# Substitutions in a nanobody against dihydroneopterin aldolase

The target is dihydroneopterin aldolase from Alphaproteobacteria: MTTRDRIFVRDFVLPAEIGIYGHEFGRTQKVRFNVTVELAGSTRGARDLTTVMSYDIVTDAIRAILARGHIQFVEMLAEEIADAVLADERAACVHVRVEKLEIIDGGVGVEIVRERRAPGG

The starting nanobody, numbered sequentially along its chain: EVQLVESGGGLVQPGGSLRLSCAASGRTFSIHIMGWFRQAPGQEREFVALITLSSGRTDYSDSAKGRFTISRDNAKNTVYLQMNSLKPEDTGVYFCAAEDKDTTPWPYWGQGTQVTVSS

The site centres on a helical stretch of the target from Asp56 to Arg68, with strand and loop residues nearby. All structures here are computed, and each substitution's effect is inferred from how the modelled interface is rated, without any measurement. The starting nanobody is the first lead.

## R57I + D59T

In the binder's CDR2, Arg57 rests against target Ala61, and Asp59 forms a salt bridge with target Arg68. The variant's predicted affinity comes out about even with the current lead's.

Binder Ile57 touches target Ile57, Asp60 and Ala61, while Thr59 meets Arg68 without the salt bridge. Binder Thr52 and Ser54 also lose hydrogen bonds. Gains and losses may cancel, and the lead stays.

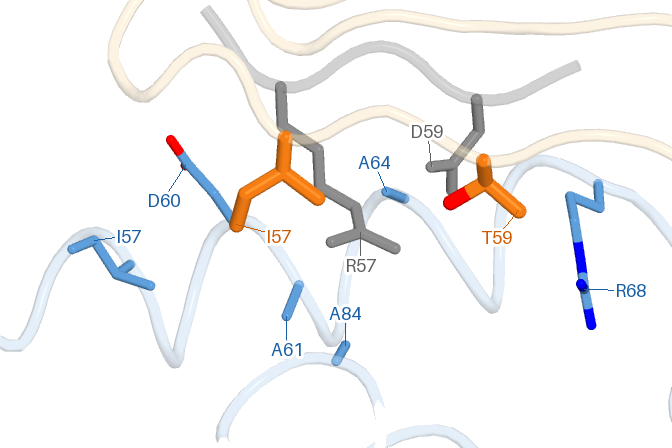
R57I + D59T near target Ile57, Ala61 and Arg68, with old side chains gray, new ones orange and target residues blue. Only one of the repeated predictions is pictured each time, with dashes for its possible hydrogen bonds; the discussion ignores those that don't recur across predictions.

## T104S

Thr104, in the binder's CDR3, only grazes target Pro15. Basically, T104S leaves predicted binding where it is.

Serine makes no steady contact, so the missing methyl group probably has little to do in this pose. The lead keeps threonine.

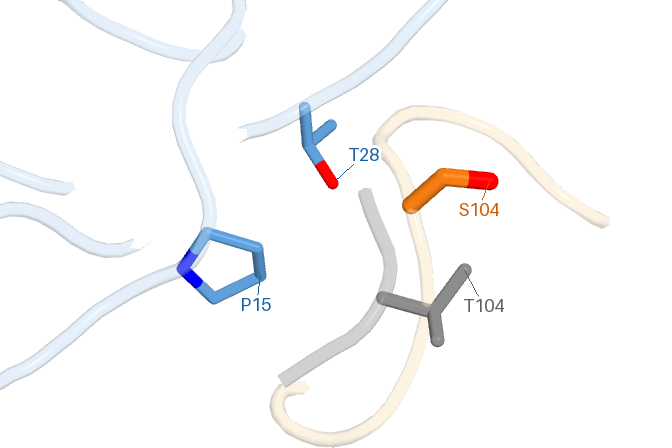
T104S beside target Pro15 and Thr28.

## L50I + S54M

Binder Leu50 lies against target Ala64, and binder Ser54 hydrogen-bonds to target Asp56. With L50I + S54M in place, the target is predicted to be engaged worse than by the current lead.

The complex is too uncertain to read contacts from. Methionine lacks serine's hydroxyl and isoleucine branches closer to the backbone than leucine, so either could be responsible.

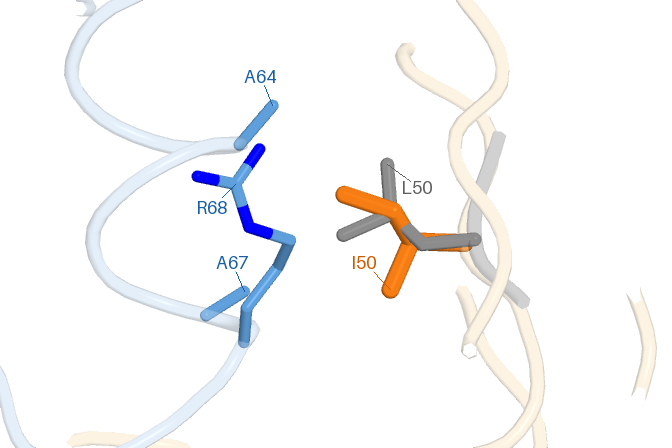
L50I near target Ala64, Ala67 and Arg68.

## L50D + R57M

Binder Leu50 and Arg57 cover target Ala64 and Ala61, respectively. L50D + R57M greatly weakens predicted binding.

No reliable arrangement emerges. Burying a carboxylate against alanine would be costly, though the methionine's share is unknown.

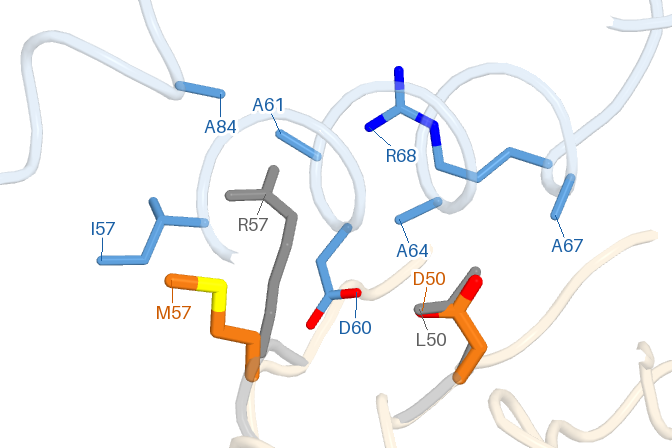
L50D + R57M laid onto the earlier design's pose, near target Ala61 and Ala64.

## T52W + S54A

Binder Thr52 and Ser54 hydrogen-bond to target Asp60 and Asp56, respectively. Modelled with the target, this variant seems a far weaker binder.

Its placement is uncertain. Both hydroxyls are gone, and tryptophan may be too bulky for a space that fits threonine.

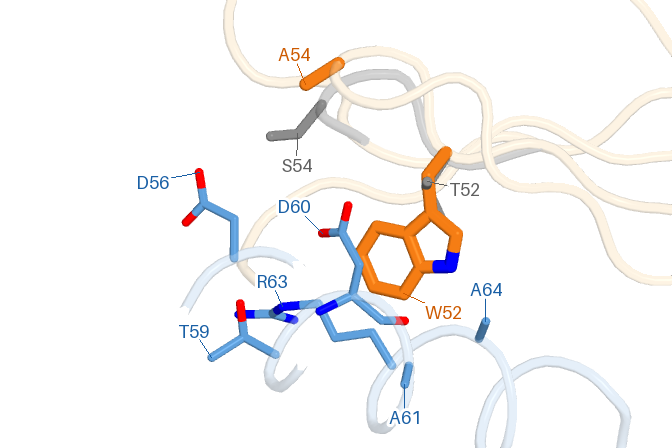
T52W + S54A laid onto the earlier design's pose, near target Asp56 and Asp60.

## I33G + D59N

Ile33, in the binder's CDR1, leans on target Arg63, while binder Asp59 pairs with target Arg68. The predicted effect of I33G + D59N is much weaker binding.

The model cannot settle on a complex. Glycine removes a nonpolar side chain and asparagine removes a charge, and either loss could matter.

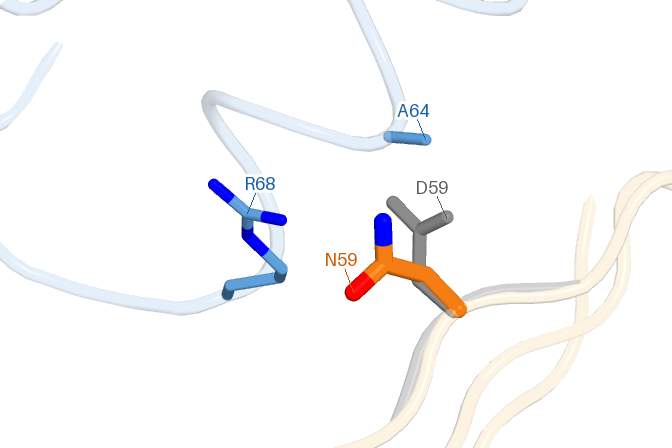
D59N laid onto the earlier design's pose, near target Ala64 and Arg68.

## L50D + T52S

Binder Leu50 contacts target Ala64, and binder Thr52 both touches and hydrogen-bonds to target Asp60. The variant's predicted affinity comes out far behind the current lead's.

Again the docking is unreliable. Serine keeps a hydroxyl, and both L50D variants fare badly, which casts suspicion on the aspartate without isolating it.

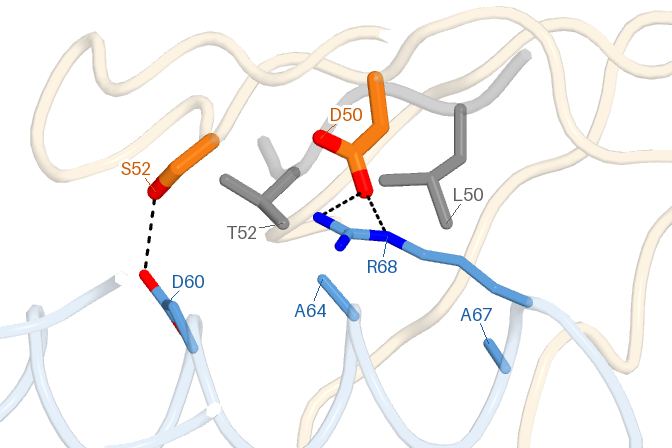
L50D + T52S near target Asp60 and Ala64.

## T103D + P105R

In the binder's CDR3, Thr103 touches target Pro15 and Pro105 touches target Thr28. T103D + P105R pushes predicted binding upward, and this variant becomes the current lead.

Asp103 forms a salt bridge with target Arg63. Arg105 lies along target Leu66 and Ala67 and hydrogen-bonds to the Leu66 backbone. These polar contacts plausibly help, but the credit belongs to the pair.

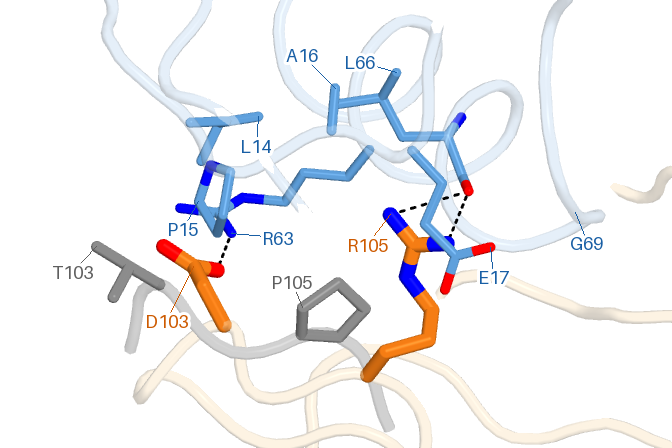
T103D + P105R near target Pro15, Arg63 and Leu66.

## D59Q

Binder Asp59 still holds its salt bridge to target Arg68. With D59Q in place, the model has the target engaged worse than by the current lead.

Glutamine touches target Ala64 and Arg68 and hydrogen-bonds to the latter. A neutral hydrogen bond apparently does not replace the charge pair, so aspartate stays.

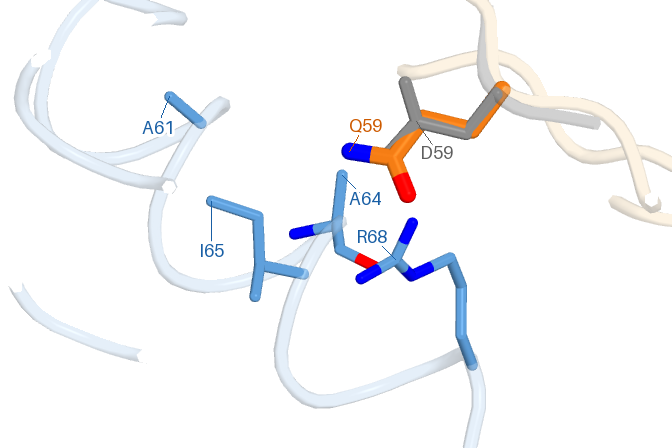
D59Q near target Ala64 and Arg68.

## D59S + W106Y

Binder Asp59 pairs with target Arg68, while binder Trp106 rests on target Ala67 and hydrogen-bonds to its backbone. D59S + W106Y weakens computed binding.

Tyrosine keeps both of tryptophan's interactions. Ser59 and binder Leu50 touch Arg68, but the salt bridge is gone, as is the hydrogen bond from binder Thr52 to target Asp60. The lost charge is a plausible cause, although the smaller ring may contribute.

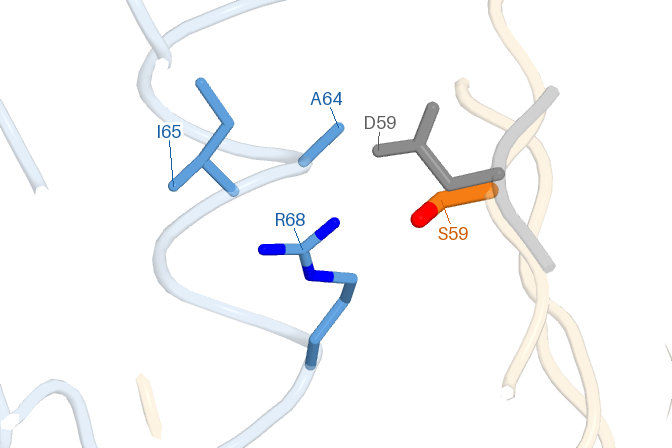
D59S near target Ala64, Ile65 and Arg68.

## H32L + D59P

His32, in the binder's CDR1, contacts target Arg63, and binder Asp59 bridges to target Arg68. In the modelled complex, this variant appears to be a weaker binder.

Leucine still reaches Arg63, but proline merely brushes target Ala64. Binder Arg105 also comes close to the like-charged Arg63. Repulsion there could add to the loss of the salt bridge.

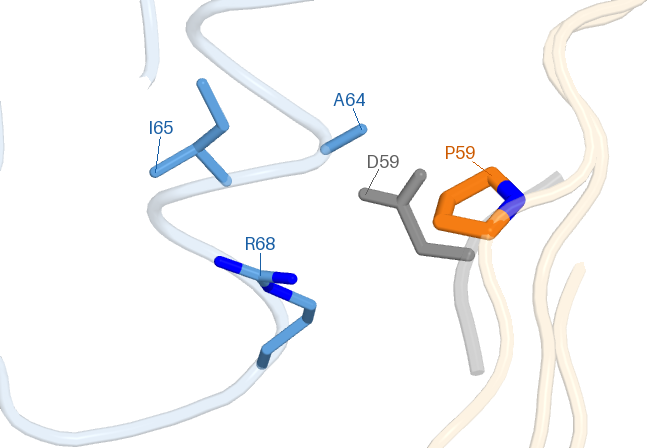
D59P near target Ala64, Ile65 and Arg68.

## R57I

Binder Arg57 touches target Ala61 and, in the current lead, sits near the positive charge of target Arg68. The predicted effect of R57I alone is stronger binding, and the substitution is carried forward.

The new isoleucine fits against target Ile57, Asp60 and Ala61, and binder Glu99 gains contact with target Ala67. Better nonpolar contact and less repulsion probably both help. D59T may have masked this benefit earlier, though CDR3 has also changed since.

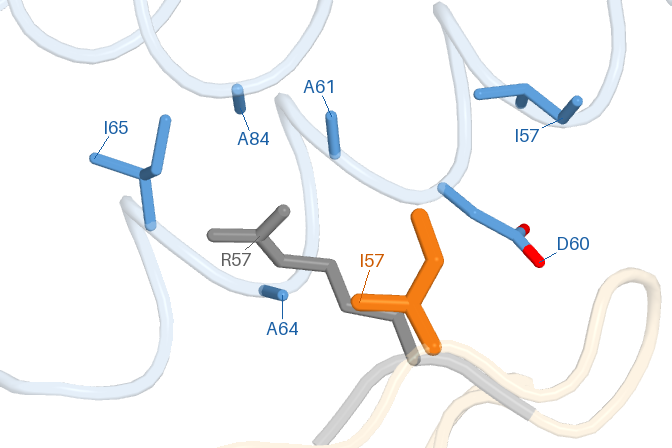
R57I near target Ile57, Asp60 and Ala61.

## I33Y + S55N

Binder Ile33 meets target Arg63. Binder Ser55 touches target Ile57 and Asp60, hydrogen-bonding to Asp60 through both side chain and backbone. The variant's expected affinity falls far behind the current lead's.

No dependable structure results. Both replacements are larger and may crowd the helix.

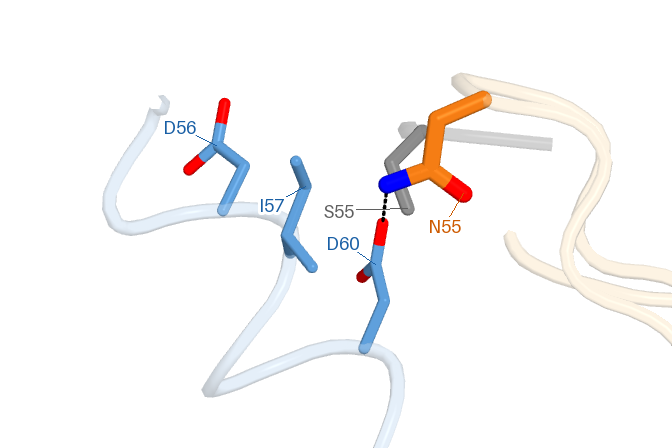
S55N near target Asp56, Ile57 and Asp60.

## S30D + I33V

In the binder's CDR1, Ser30 has no steady target contact, and Ile33 lies against target Arg63. S30D + I33V moves predicted binding upward, making this the current lead.

Asp30 makes no steady contact either, and valine still touches Arg63. The gains appear in CDR3: binder Lys101 recovers a backbone hydrogen bond to Arg63 that the starting design had, and binder Thr104 reaches target Leu14 and hydrogen-bonds to the backbone of target Pro15. The smaller valine may let that loop settle, but neither substitution is tested alone.

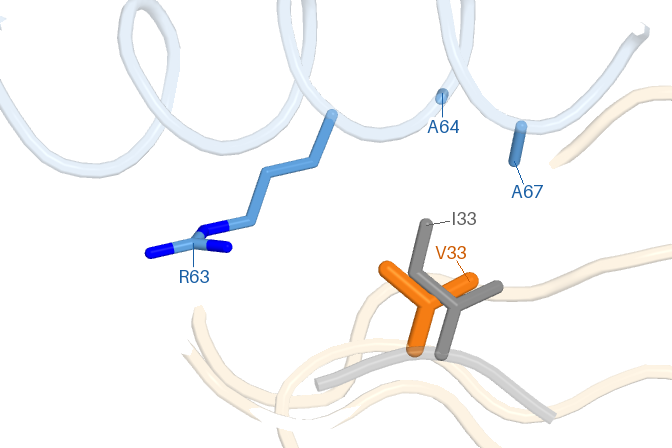
I33V near target Arg63, Ala64 and Ala67.

## R105E + W106K

In the current lead, binder Arg105 forms a salt bridge with target Glu17, hydrogen-bonds to the backbone of target Gly26 and touches target Thr28. Binder Trp106 holds target Ala67. With R105E + W106K in place, predicted engagement is far worse.

The model gives no trustworthy placement. Glutamate would probably repel Glu17, and lysine gives up the aromatic surface over Ala67.

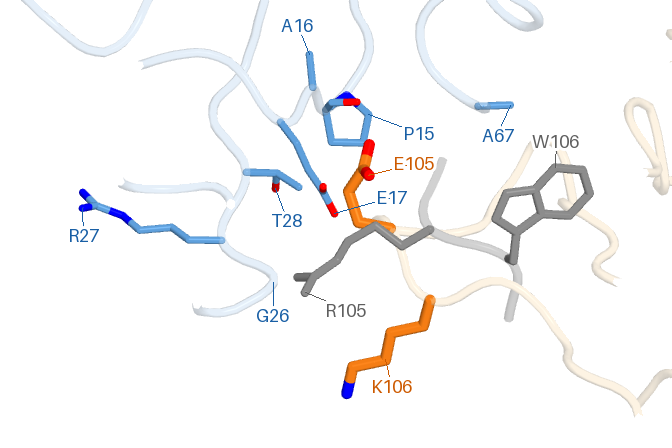
R105E + W106K near target Glu17, Gly26, Thr28 and Ala67.

## I57D

Binder Ile57 sits against target Ile57, Asp60 and Ala61. I57D sharply weakens predicted binding.

Although the resulting geometry is uncertain, aspartate would put a charge on a largely nonpolar patch, beside the like-charged Asp60. That fits the preference for isoleucine over arginine here.

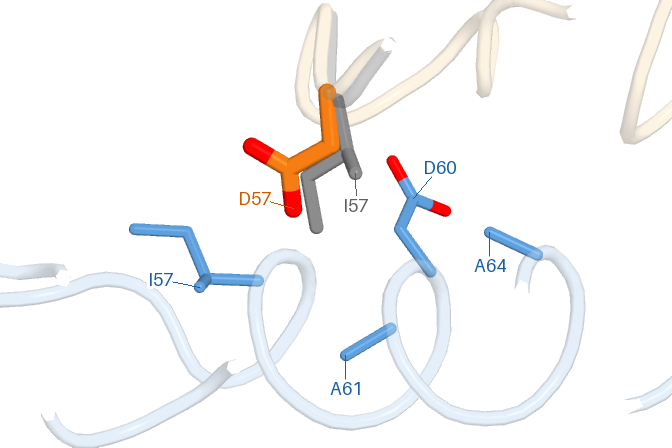
I57D laid onto the earlier design's pose, near target Ile57, Asp60 and Ala61.

## T104S in the current lead

Binder Thr104 now touches target Leu14, Pro15 and Leu66 and hydrogen-bonds to the Pro15 backbone. Modelled in this setting, the T104S variant seems a weaker binder.

Serine keeps that hydrogen bond but loses the nonpolar contacts, and binder Arg105 loses its bond to target Gly26. The methyl group, dispensable earlier, apparently matters once it has something to rest against. A neutral result need not hold after the interface shifts.

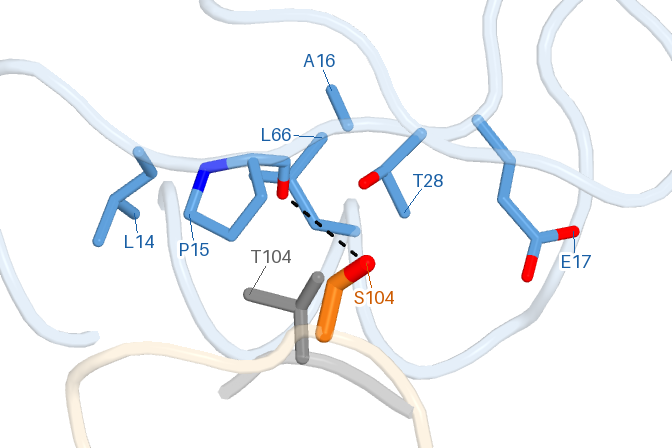
T104S near target Leu14, Pro15 and Leu66.

## L53I

Leu53, in the binder's CDR2, only skims target Asp60. The expected effect of L53I is that binding gets neither stronger nor weaker.

Isoleucine is equally peripheral, which probably explains the tie. The lead keeps leucine.

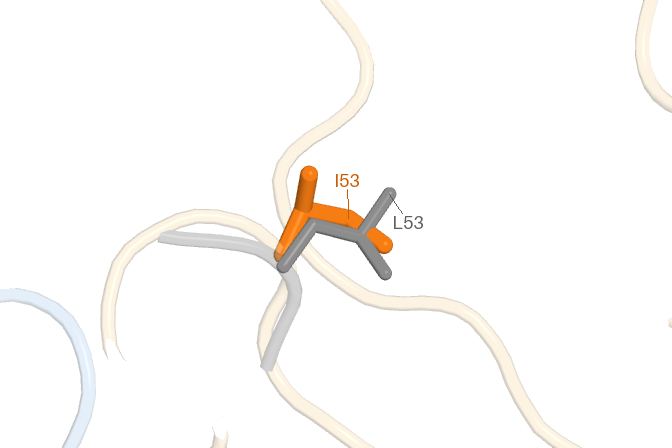
L53I, with no target residue close enough to be drawn.

## The resulting design

The best design carries S30D + I33V + R57I + T103D + P105R. It is predicted to bind far better than the starting nanobody, with a confidently modelled interface.

Its sequence is: EVQLVESGGGLVQPGGSLRLSCAASGRTFDIHVMGWFRQAPGQEREFVALITLSSGITDYSDSAKGRFTISRDNAKNTVYLQMNSLKPEDTGVYFCAAEDKDDTRWPYWGQGTQVTVSS

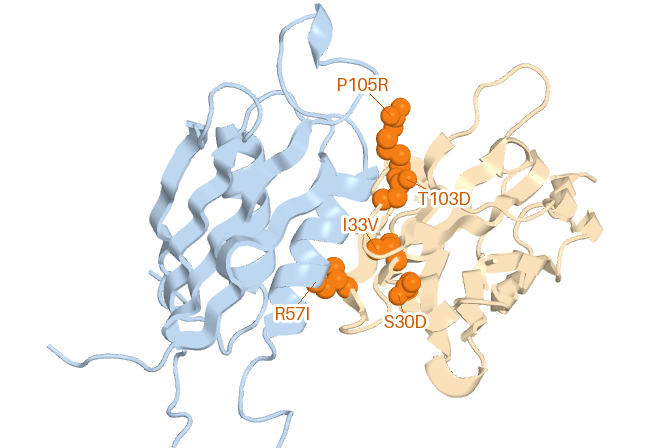
The whole final complex, with the target pale blue, the binder pale orange and side chains that differ from the start as orange spheres.

## What this target wants from a binder

Along the helix, the predictions favor small hydroxyl side chains at binder positions 52, 54 and 55, facing target Asp56 and Asp60. They favor nonpolar residues over the target's alanines: binder Leu50 on Ala64, Ile57 on Ala61 and an aromatic Trp106 on Ala67. Target Arg68 is best met by a negative charge at binder position 59, with binder Phe47 alongside, and target Arg63 by binder His32, a modest Val33 and the Lys101 backbone.

Beside the helix, they favor binder Thr104 against target Leu14, Pro15 and Leu66, and binder Arg105 opposite target Glu17. Binder Asp30 and Asp103 arrive in favorable pairs but have no steady contact in the final model, so their own value is unclear.

The clearest things to avoid are a charge at binder position 57, loss of the charge at 59 and trimming Thr104 once it is engaged. Paired substitutions also argue, less directly, against aspartate at 50, bulk at 52, 54 or 55, glycine or tyrosine at 33, and an acid at 105 with lysine at 106.